Designing a minibinder for a cotton MATH domain protein

The target is a MATH domain-containing protein from cotton (Gossypium), and the sequence used may be a single domain of it.

Target sequence: MGGDSKSKPMDINGQVTKVTWRIANFCSIKSKKLCSKIFTVDGNKWRLCIYPKGNNVDFLSVYLVVADSVIWPTGWSRYAYFGIAVIDKFDRENSETLVTSKEFTENEADWGFPSILPLSELHNPTRGYLVNDTCLVEAYVFTDRNIGFISHELIVKTDTDKLQTKEADCVKAAMYN

Starting minibinder, 66 residues: HRKQDYYRVDVYHEGRLIHRVTIVVPPGASNERLDRLLRFIKYVVKLQLGVEPDELDLEMKFEKTQ

Predicted starting complex, target first:
């Protein structure tokens, strides 16, 4: 029985960041796109963003977004491993996590799952996706720039500044300021 | 636009199905990146199950769905 099946010293478990985004007042969201506050994983800045009514699809869409793109040299590239789940609070085991890895670049600075959850299921009152008008999004992020040795959980709030300005411009404006 | 392969991953411990995730495999990924993706998935599953990283040997079975 090979040593590889028992070897855990290079396990990445101490370097994965779990991010929880609680999205209150979900049904009152008027914007097409809503984003979390910026969070840091291994020294890089990120956001989660959703399309609460879909982006031309009848599904909730959730994306991981590079939030510090403008401070990096032209042609930057960042490879990340990530998973995203929308939580069924009545039965967390039925909350499906989609997992992938992607190369984030200046020209493709967001990646995610455009059809993570049907809107009909999101709003189904027998499911726990919207309890007290609150949607819970969990993400797991690991990057090749791993300095930390212990996984930690972050809880992030919605970025209300983006609600007051055009959603597409807020990230770049924040980087300049 | 390149298609991406979707896999349902059924996770077993001692022959019992205990968890499931979906993988979207990036096209053209190197063997190194695929290996790291598999290790990442195992870690995410252990975090979601609330188990210590060294407590379970997990078997994963993959079924292409798209």
């Amino acid at each position: 029985m090979g040593g590889d099946s028992k070897s855990k010293p290079m396990d990445i478990n101490g370097q994965v960041t779990k991010v929880t985004w609680r999205i209150a007042n979900f049904c009152s969201i008027k914007s097409k796109k809503l984003c979390s506050k910026i969070f840091t994983v291994d020294g890089n800045k990120w956001r989660l963003c959703i399309y609460p009514k879909g982006n031309n699809v009848d599904f909730l869409s959730v994306y991981l977004v590079v939030a510090d793109s403008v401070i990096w040299p032209t042609g930057w590239s960042r490879y990340a491993y990530f998973g995203i789940a929308v939580i069924d609070k009545f039965d967390r085991e039925n909350s499906e996590t989609l997992v992938t890895s992607k190369e984030f670049t200046e020209n493709e600075a967001d990646w995610g799952f455009p059809s993570i959850l049907p809107l009909s299921e999101l709003h189904n009152p027998t499911r726990g996706y919207l309890v007290n008008d609150t949607c819970l999004v969990e993400a797991y992020v690991f990057t090749d720039r791993n300095i930390g040795f212990i996984s930690h959980e972050l809880i992030v709030k919605t970025d209300t500044d983006k609600l007051q300005t055009k959603e597409a411009d807020c990230v770049k404006a924040a980087m300049y300021n | 636009h390149r298609k991406q392969d979707y896999y349902r991953v059924d996770v077993y411990h001692e022959g019992r199905l205990i968890h499931r995730v979906t993988i979207v495999v990036p096209p053209g990924a190197s063997n190194e990146r695929l290996d790291r993706l598999l290790r990442f998935i195992k870690y995410v599953v252990k975090l979601q199950l609330g188990v210590e990283p060294d407590e379970l040997d997990l078997e994963m079975k993959f079924e292409k769905t798209q």

The site is a face of the target's beta strands, including T97 to K102 and the aromatics Y81, Y140 and F142, bordered by loops. The binder's second strand pairs with the target backbone at T97 and V99, while its first helix lies across the face. All structures and binding effects here are predictions, not measurements, and may be mistaken. Each trial edits the incumbent, the best design so far, and is compared with it.

What does I23W/V44M do to the starting design? Predicted binding is essentially unchanged, and neither edit is kept. On the binder's strand, W23 only grazes target V99, as isoleucine did. On its helix, M44 keeps valine's contact with target Y140 and also reaches T97 and V99, so a flexible nonpolar chain appears to fit.

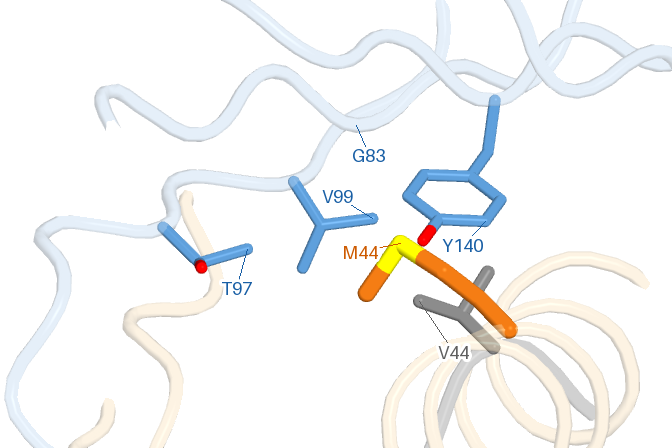
V44M beside target T97, V99 and Y140, with the old side chain gray, the new one orange and target residues blue. These views use one predicted model apiece and draw its polar contacts as dashes; only those that persist from model to model count as bonds in the text.

How does the loop edit L56Q fare? It makes no real difference to predicted binding and is dropped. Neither leucine nor glutamine holds a steady contact with the target, although the binder shifts and its H19 gains a hydrogen bond to the backbone of target E93.

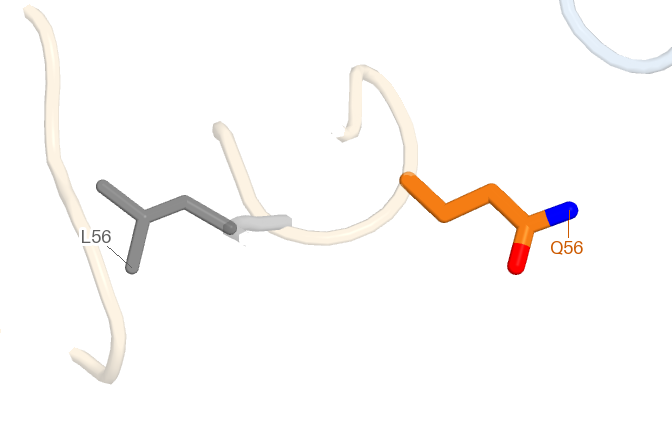
L56Q, with the old binder overlaid on the new pose and no target residue near enough to draw.

What is the effect of T22N/L37Q? This design is predicted to bind more weakly. On the strand, N22 preserves the backbone pairing but loses threonine's hydrogen bond to target E96 and its contact with L98. On the helix, Q37 stays against target Y81 but trades contact with T100 for a hydrogen bond to S101. The binder moves, and its V24 leaves target F113. Lost nonpolar contact may be the cost, from either edit or both.

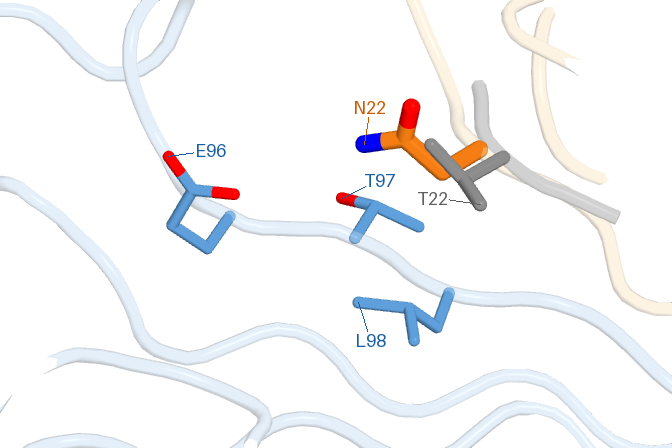
T22N with target E96, T97 and L98.

What happens with V44R? Predicted binding is greatly reduced. Arginine still meets target Y140 and adds a hydrogen bond to T97, but the binder shifts: its F40 loses target V16 and F82, and its I41 loses V99. Since methionine was tolerated here, the likely problem is a bulky charged group inside a mostly nonpolar interface.

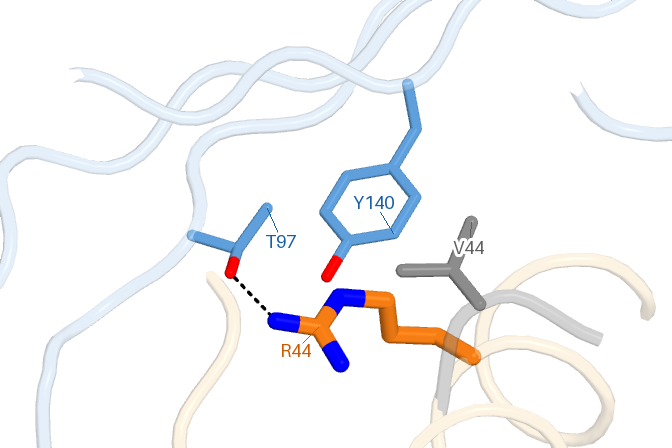
V44R with target T97 and Y140.

How does P27V/R39E compare? It is a better predicted binder and becomes the incumbent. Loop position 27 has no steady target contact either way, and helix position 39 only brushes target I12 despite its reversed charge. The binder settles differently, with V21 and I23 against target V99 and V24 against L98, while its R36 gives up a salt bridge to target D144. Closer strand contact may explain the gain, but neither edit can be credited alone.

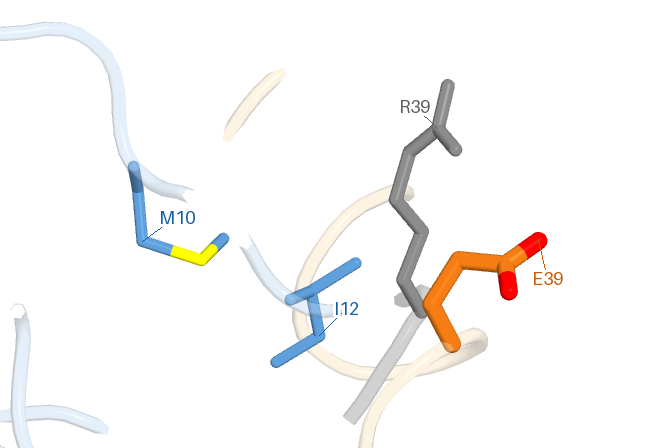
R39E near target M10 and I12.

What comes of the strand edits R20N/I23M? Predicted binding stays about level, so the incumbent stands. Position 20 has no steady target contact before or after, and M23 only skims target V99, where isoleucine rested. As with tryptophan earlier, position 23 seems forgiving.

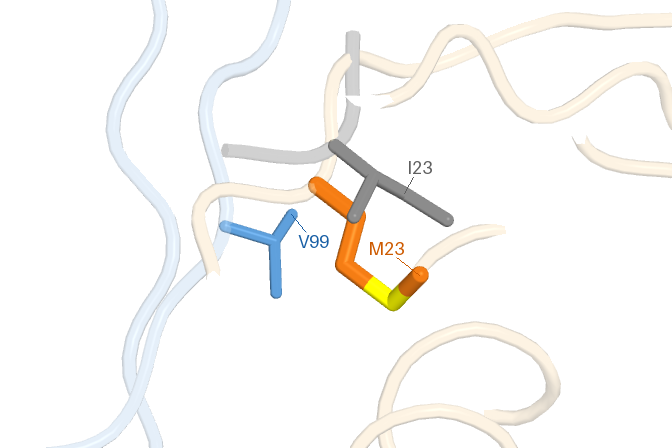
I23M beside target V99.

What does T22N/F40L do? The predicted effect is negative. The binder shifts, and N22 loses the backbone hydrogen bonds to target T97 and V99 as well as firm contact with L98. On the helix, L40 keeps much of phenylalanine's nonpolar surroundings but no longer reaches target I12 or Y140. Looser strand pairing and a smaller helix side chain could each contribute.

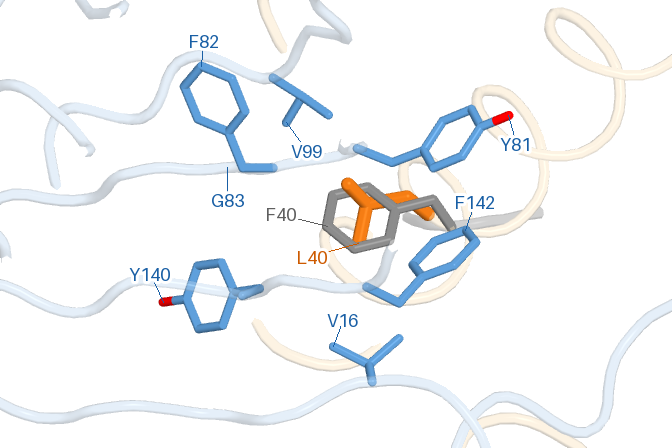
F40L among target V16, Y81, F82, V99, Y140 and F142.

What happens with V24Y on the strand? The design is predicted to bind far more weakly. Like valine, tyrosine touches target L98 and F113 and makes backbone hydrogen bonds to V99 and T100, so its own contacts do not explain the drop. The larger ring may force the accompanying shift, in which binder I23 leaves target V99 and binder R33 loses its hydrogen bonds to S101.

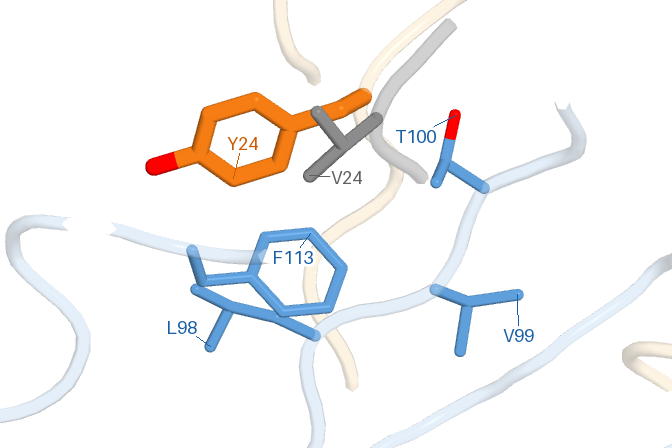
V24Y with target L98, V99, T100 and F113, the old binder overlaid on the new pose.

How does the helix edit R36N fare? Predicted binding is about the same, and the edit is not kept. Arginine lay against target M10 and Y81; asparagine loses M10 but stays on Y81 and hydrogen bonds to it. A long, positive side chain seems unnecessary here.

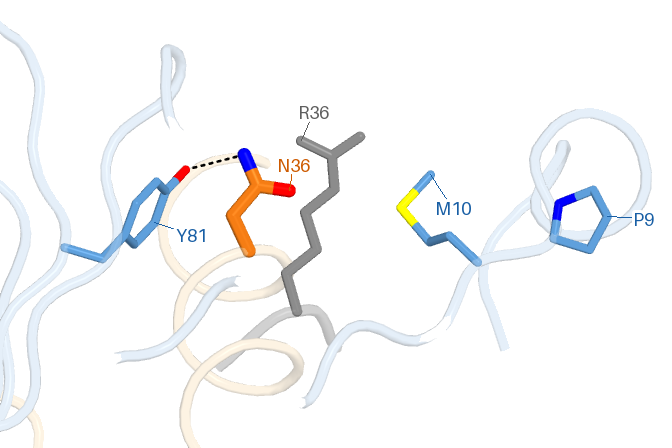
R36N near target P9, M10 and Y81.

What is the effect of I41M, also on the helix? It leaves predicted binding essentially unchanged and is set aside. Methionine rests on target V99 as isoleucine did, and the binder shifts, exchanging some contacts elsewhere. Either nonpolar chain appears to serve.

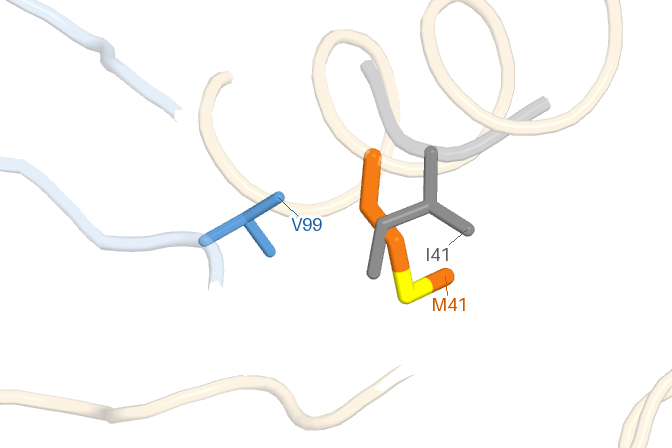
I41M beside target V99, with the old binder overlaid on the new pose.

What does the loop edit D54E do? Predicted binding is improved, and the edit joins P27V/R39E in the incumbent. Neither acidic side chain has a steady target contact, so any benefit is presumably indirect. Elsewhere, binder H19 gains a hydrogen bond to target T97, and binder R36 hydrogen bonds to Y81 and regains its salt bridge with D144.

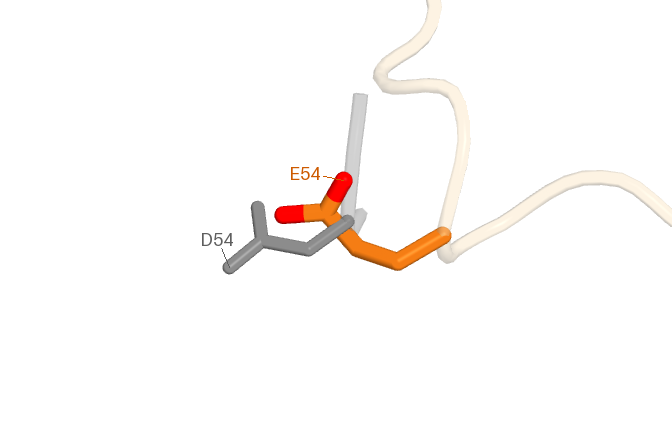
D54E, with the old binder overlaid on the new pose and no target residue close enough to show.

How does V24A/Y43E compare? It is a much poorer predicted binder. A24 keeps the strand's backbone hydrogen bonds but loses valine's contacts with target L98 and F113. On the helix, E43 retains tyrosine's contacts with target I12, N13 and V16 and adds a hydrogen bond to the G14 backbone. The emptied space at 24 and a charge beside nonpolar residues at 43 are both plausible causes.

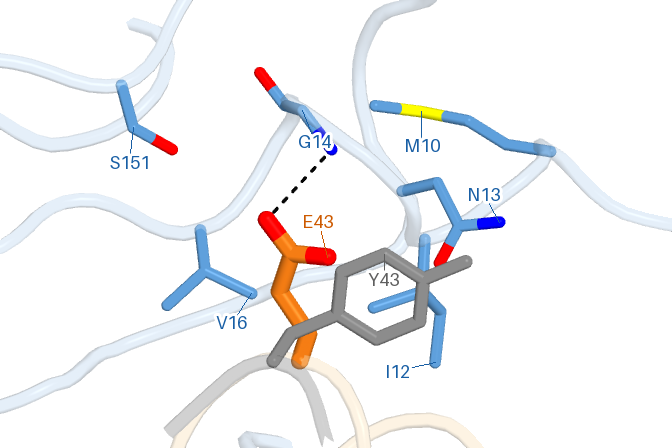
Y43E with target I12, N13, G14 and V16.

What comes of R36Q/F40W? Predicted binding hardly moves, and the incumbent stays. Q36 keeps the hydrogen bond to target Y81 and touches I147, but loses M10 and the D144 salt bridge. W40 retains phenylalanine's contacts, extends to target V141, I147 and I150, and hydrogen bonds to the F82 backbone. There is apparently room for a larger ring, though the pair brings no net gain.

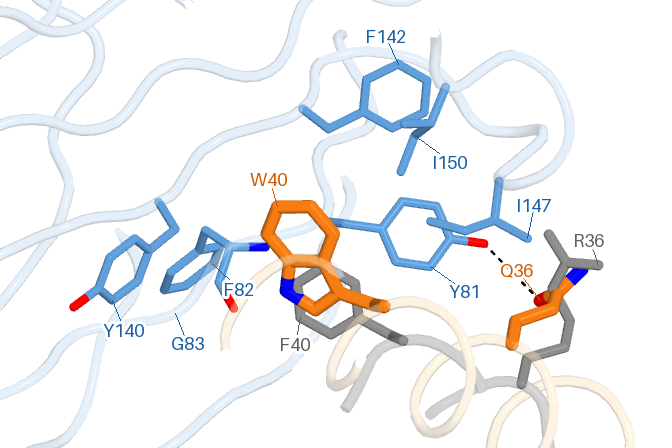
F40W and R36Q with target Y81, F82, Y140, F142, I147 and I150.

What happens with the helix edits R33H/R36Y? The predicted effect is neutral, and neither is kept. H33 still hydrogen bonds to target S101, though no longer to its backbone, and removes arginine's positive charge from beside target K102. Y36 lies against target K8, M10 and Y81 without the salt bridge, again suggesting that it is dispensable.

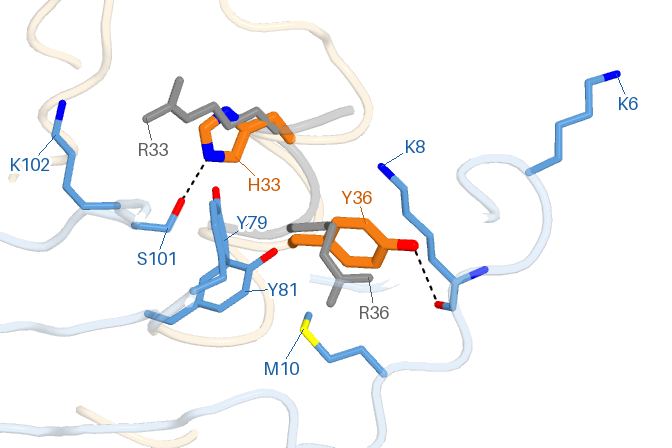
R36Y and R33H with target K8, M10, Y81, S101 and K102.

How does L49Y on the helix fare? Predicted binding is roughly unchanged, so leucine stays. It touched target R92 and E93, whereas tyrosine touches only E93. Binder L47 and Q48 lose hydrogen bonds while binder H19 gains contact with target E93 and S95, changes that may offset each other.

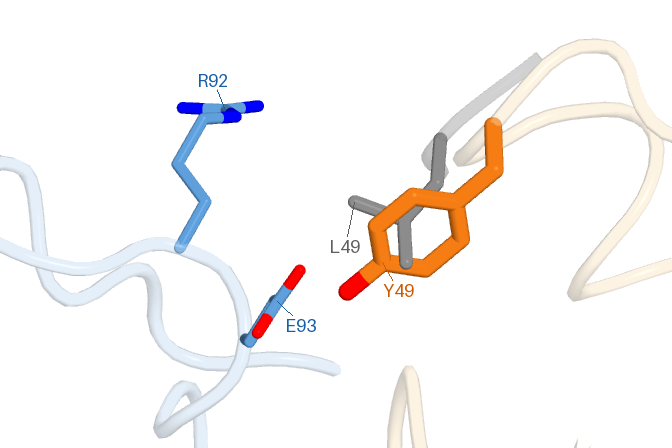
L49Y beside target R92 and E93.

What is the effect of L37K/F40L? Predicted binding is reduced. K37 stays by target T100 but leaves Y81 and hydrogen bonds to S101, while binder R33 loses its bonds to that serine. Of phenylalanine's broad patch, L40 retains only target Y81. The helix probably loses nonpolar grip, though the two edits cannot be separated.

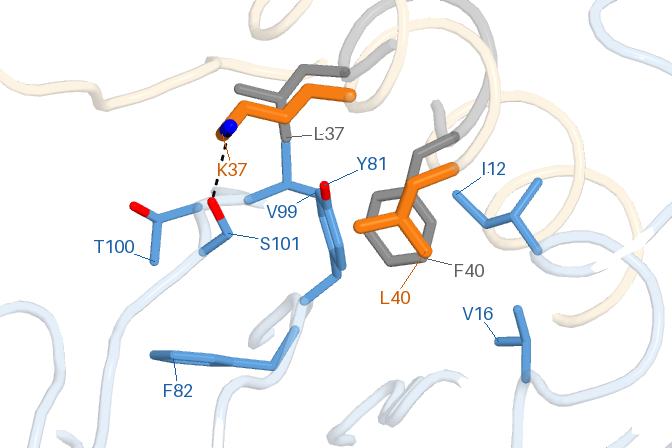
F40L and L37K with target V16, Y81, F82, V99, T100 and S101.

What does V21S/R33Y do? This variant is a poorer predicted binder. On the strand, the small, polar S21 keeps contact with target T97 but loses V99. Y33 preserves arginine's hydrogen bonds to target S101 without the charge near K102. The binder shifts, and its I23 also leaves V99. Uncovering that target valine is a plausible cause, but neither edit is tested alone.

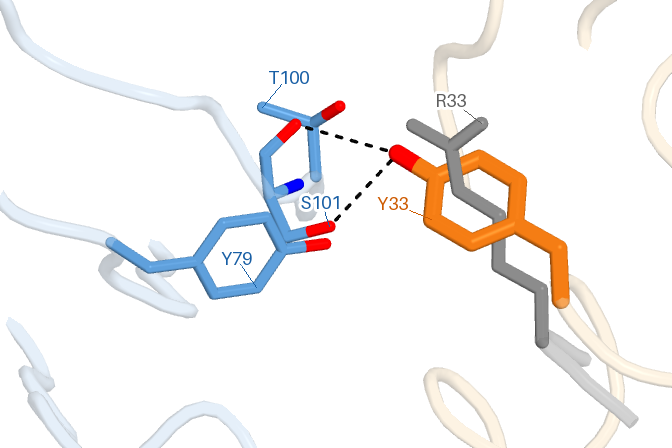
R33Y with target Y79, T100 and S101, the old binder overlaid on the new pose.

The best design overall carries P27V/R39E/D54E. It is predicted to bind far more tightly than the start, and its interface is modelled with confidence, although none of the edited side chains makes firm contact with the target.

Final sequence: HRKQDYYRVDVYHEGRLIHRVTIVVPVGASNERLDRLLEFIKYVVKLQLGVEPEELDLEMKFEKTQ

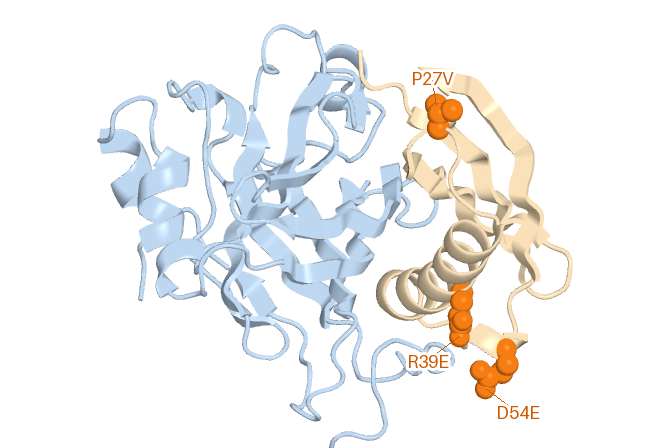
The final complex, with the target pale blue, the binder pale orange and side chains that differ from the start as orange spheres.

For this target, the predictions favor a binder strand paired with the backbone at T97 and V99. That strand does best with valine at 21 against target V99, threonine at 22 against L98, and a compact nonpolar residue such as valine at 24 against L98 and F113. On the helix, they favor leucine at 37, an aromatic ring at 40 spanning target V16, Y81, Y140 and F142, nonpolar chains at 41 and 44, and retaining tyrosine at 43. Binder positions 23 and 36 tolerate variety, and changes outside the main contacts may help indirectly.

The clearest things to avoid are tyrosine at 24 and arginine at 44, each of which sharply reduces predicted binding alone. Evidence from paired edits also counts, less firmly, against serine at 21, asparagine at 22, alanine at 24, glutamine or lysine at 37, leucine at 40 and glutamate at 43. In these predictions, a new hydrogen bond is a poor exchange for well-fitted nonpolar contact.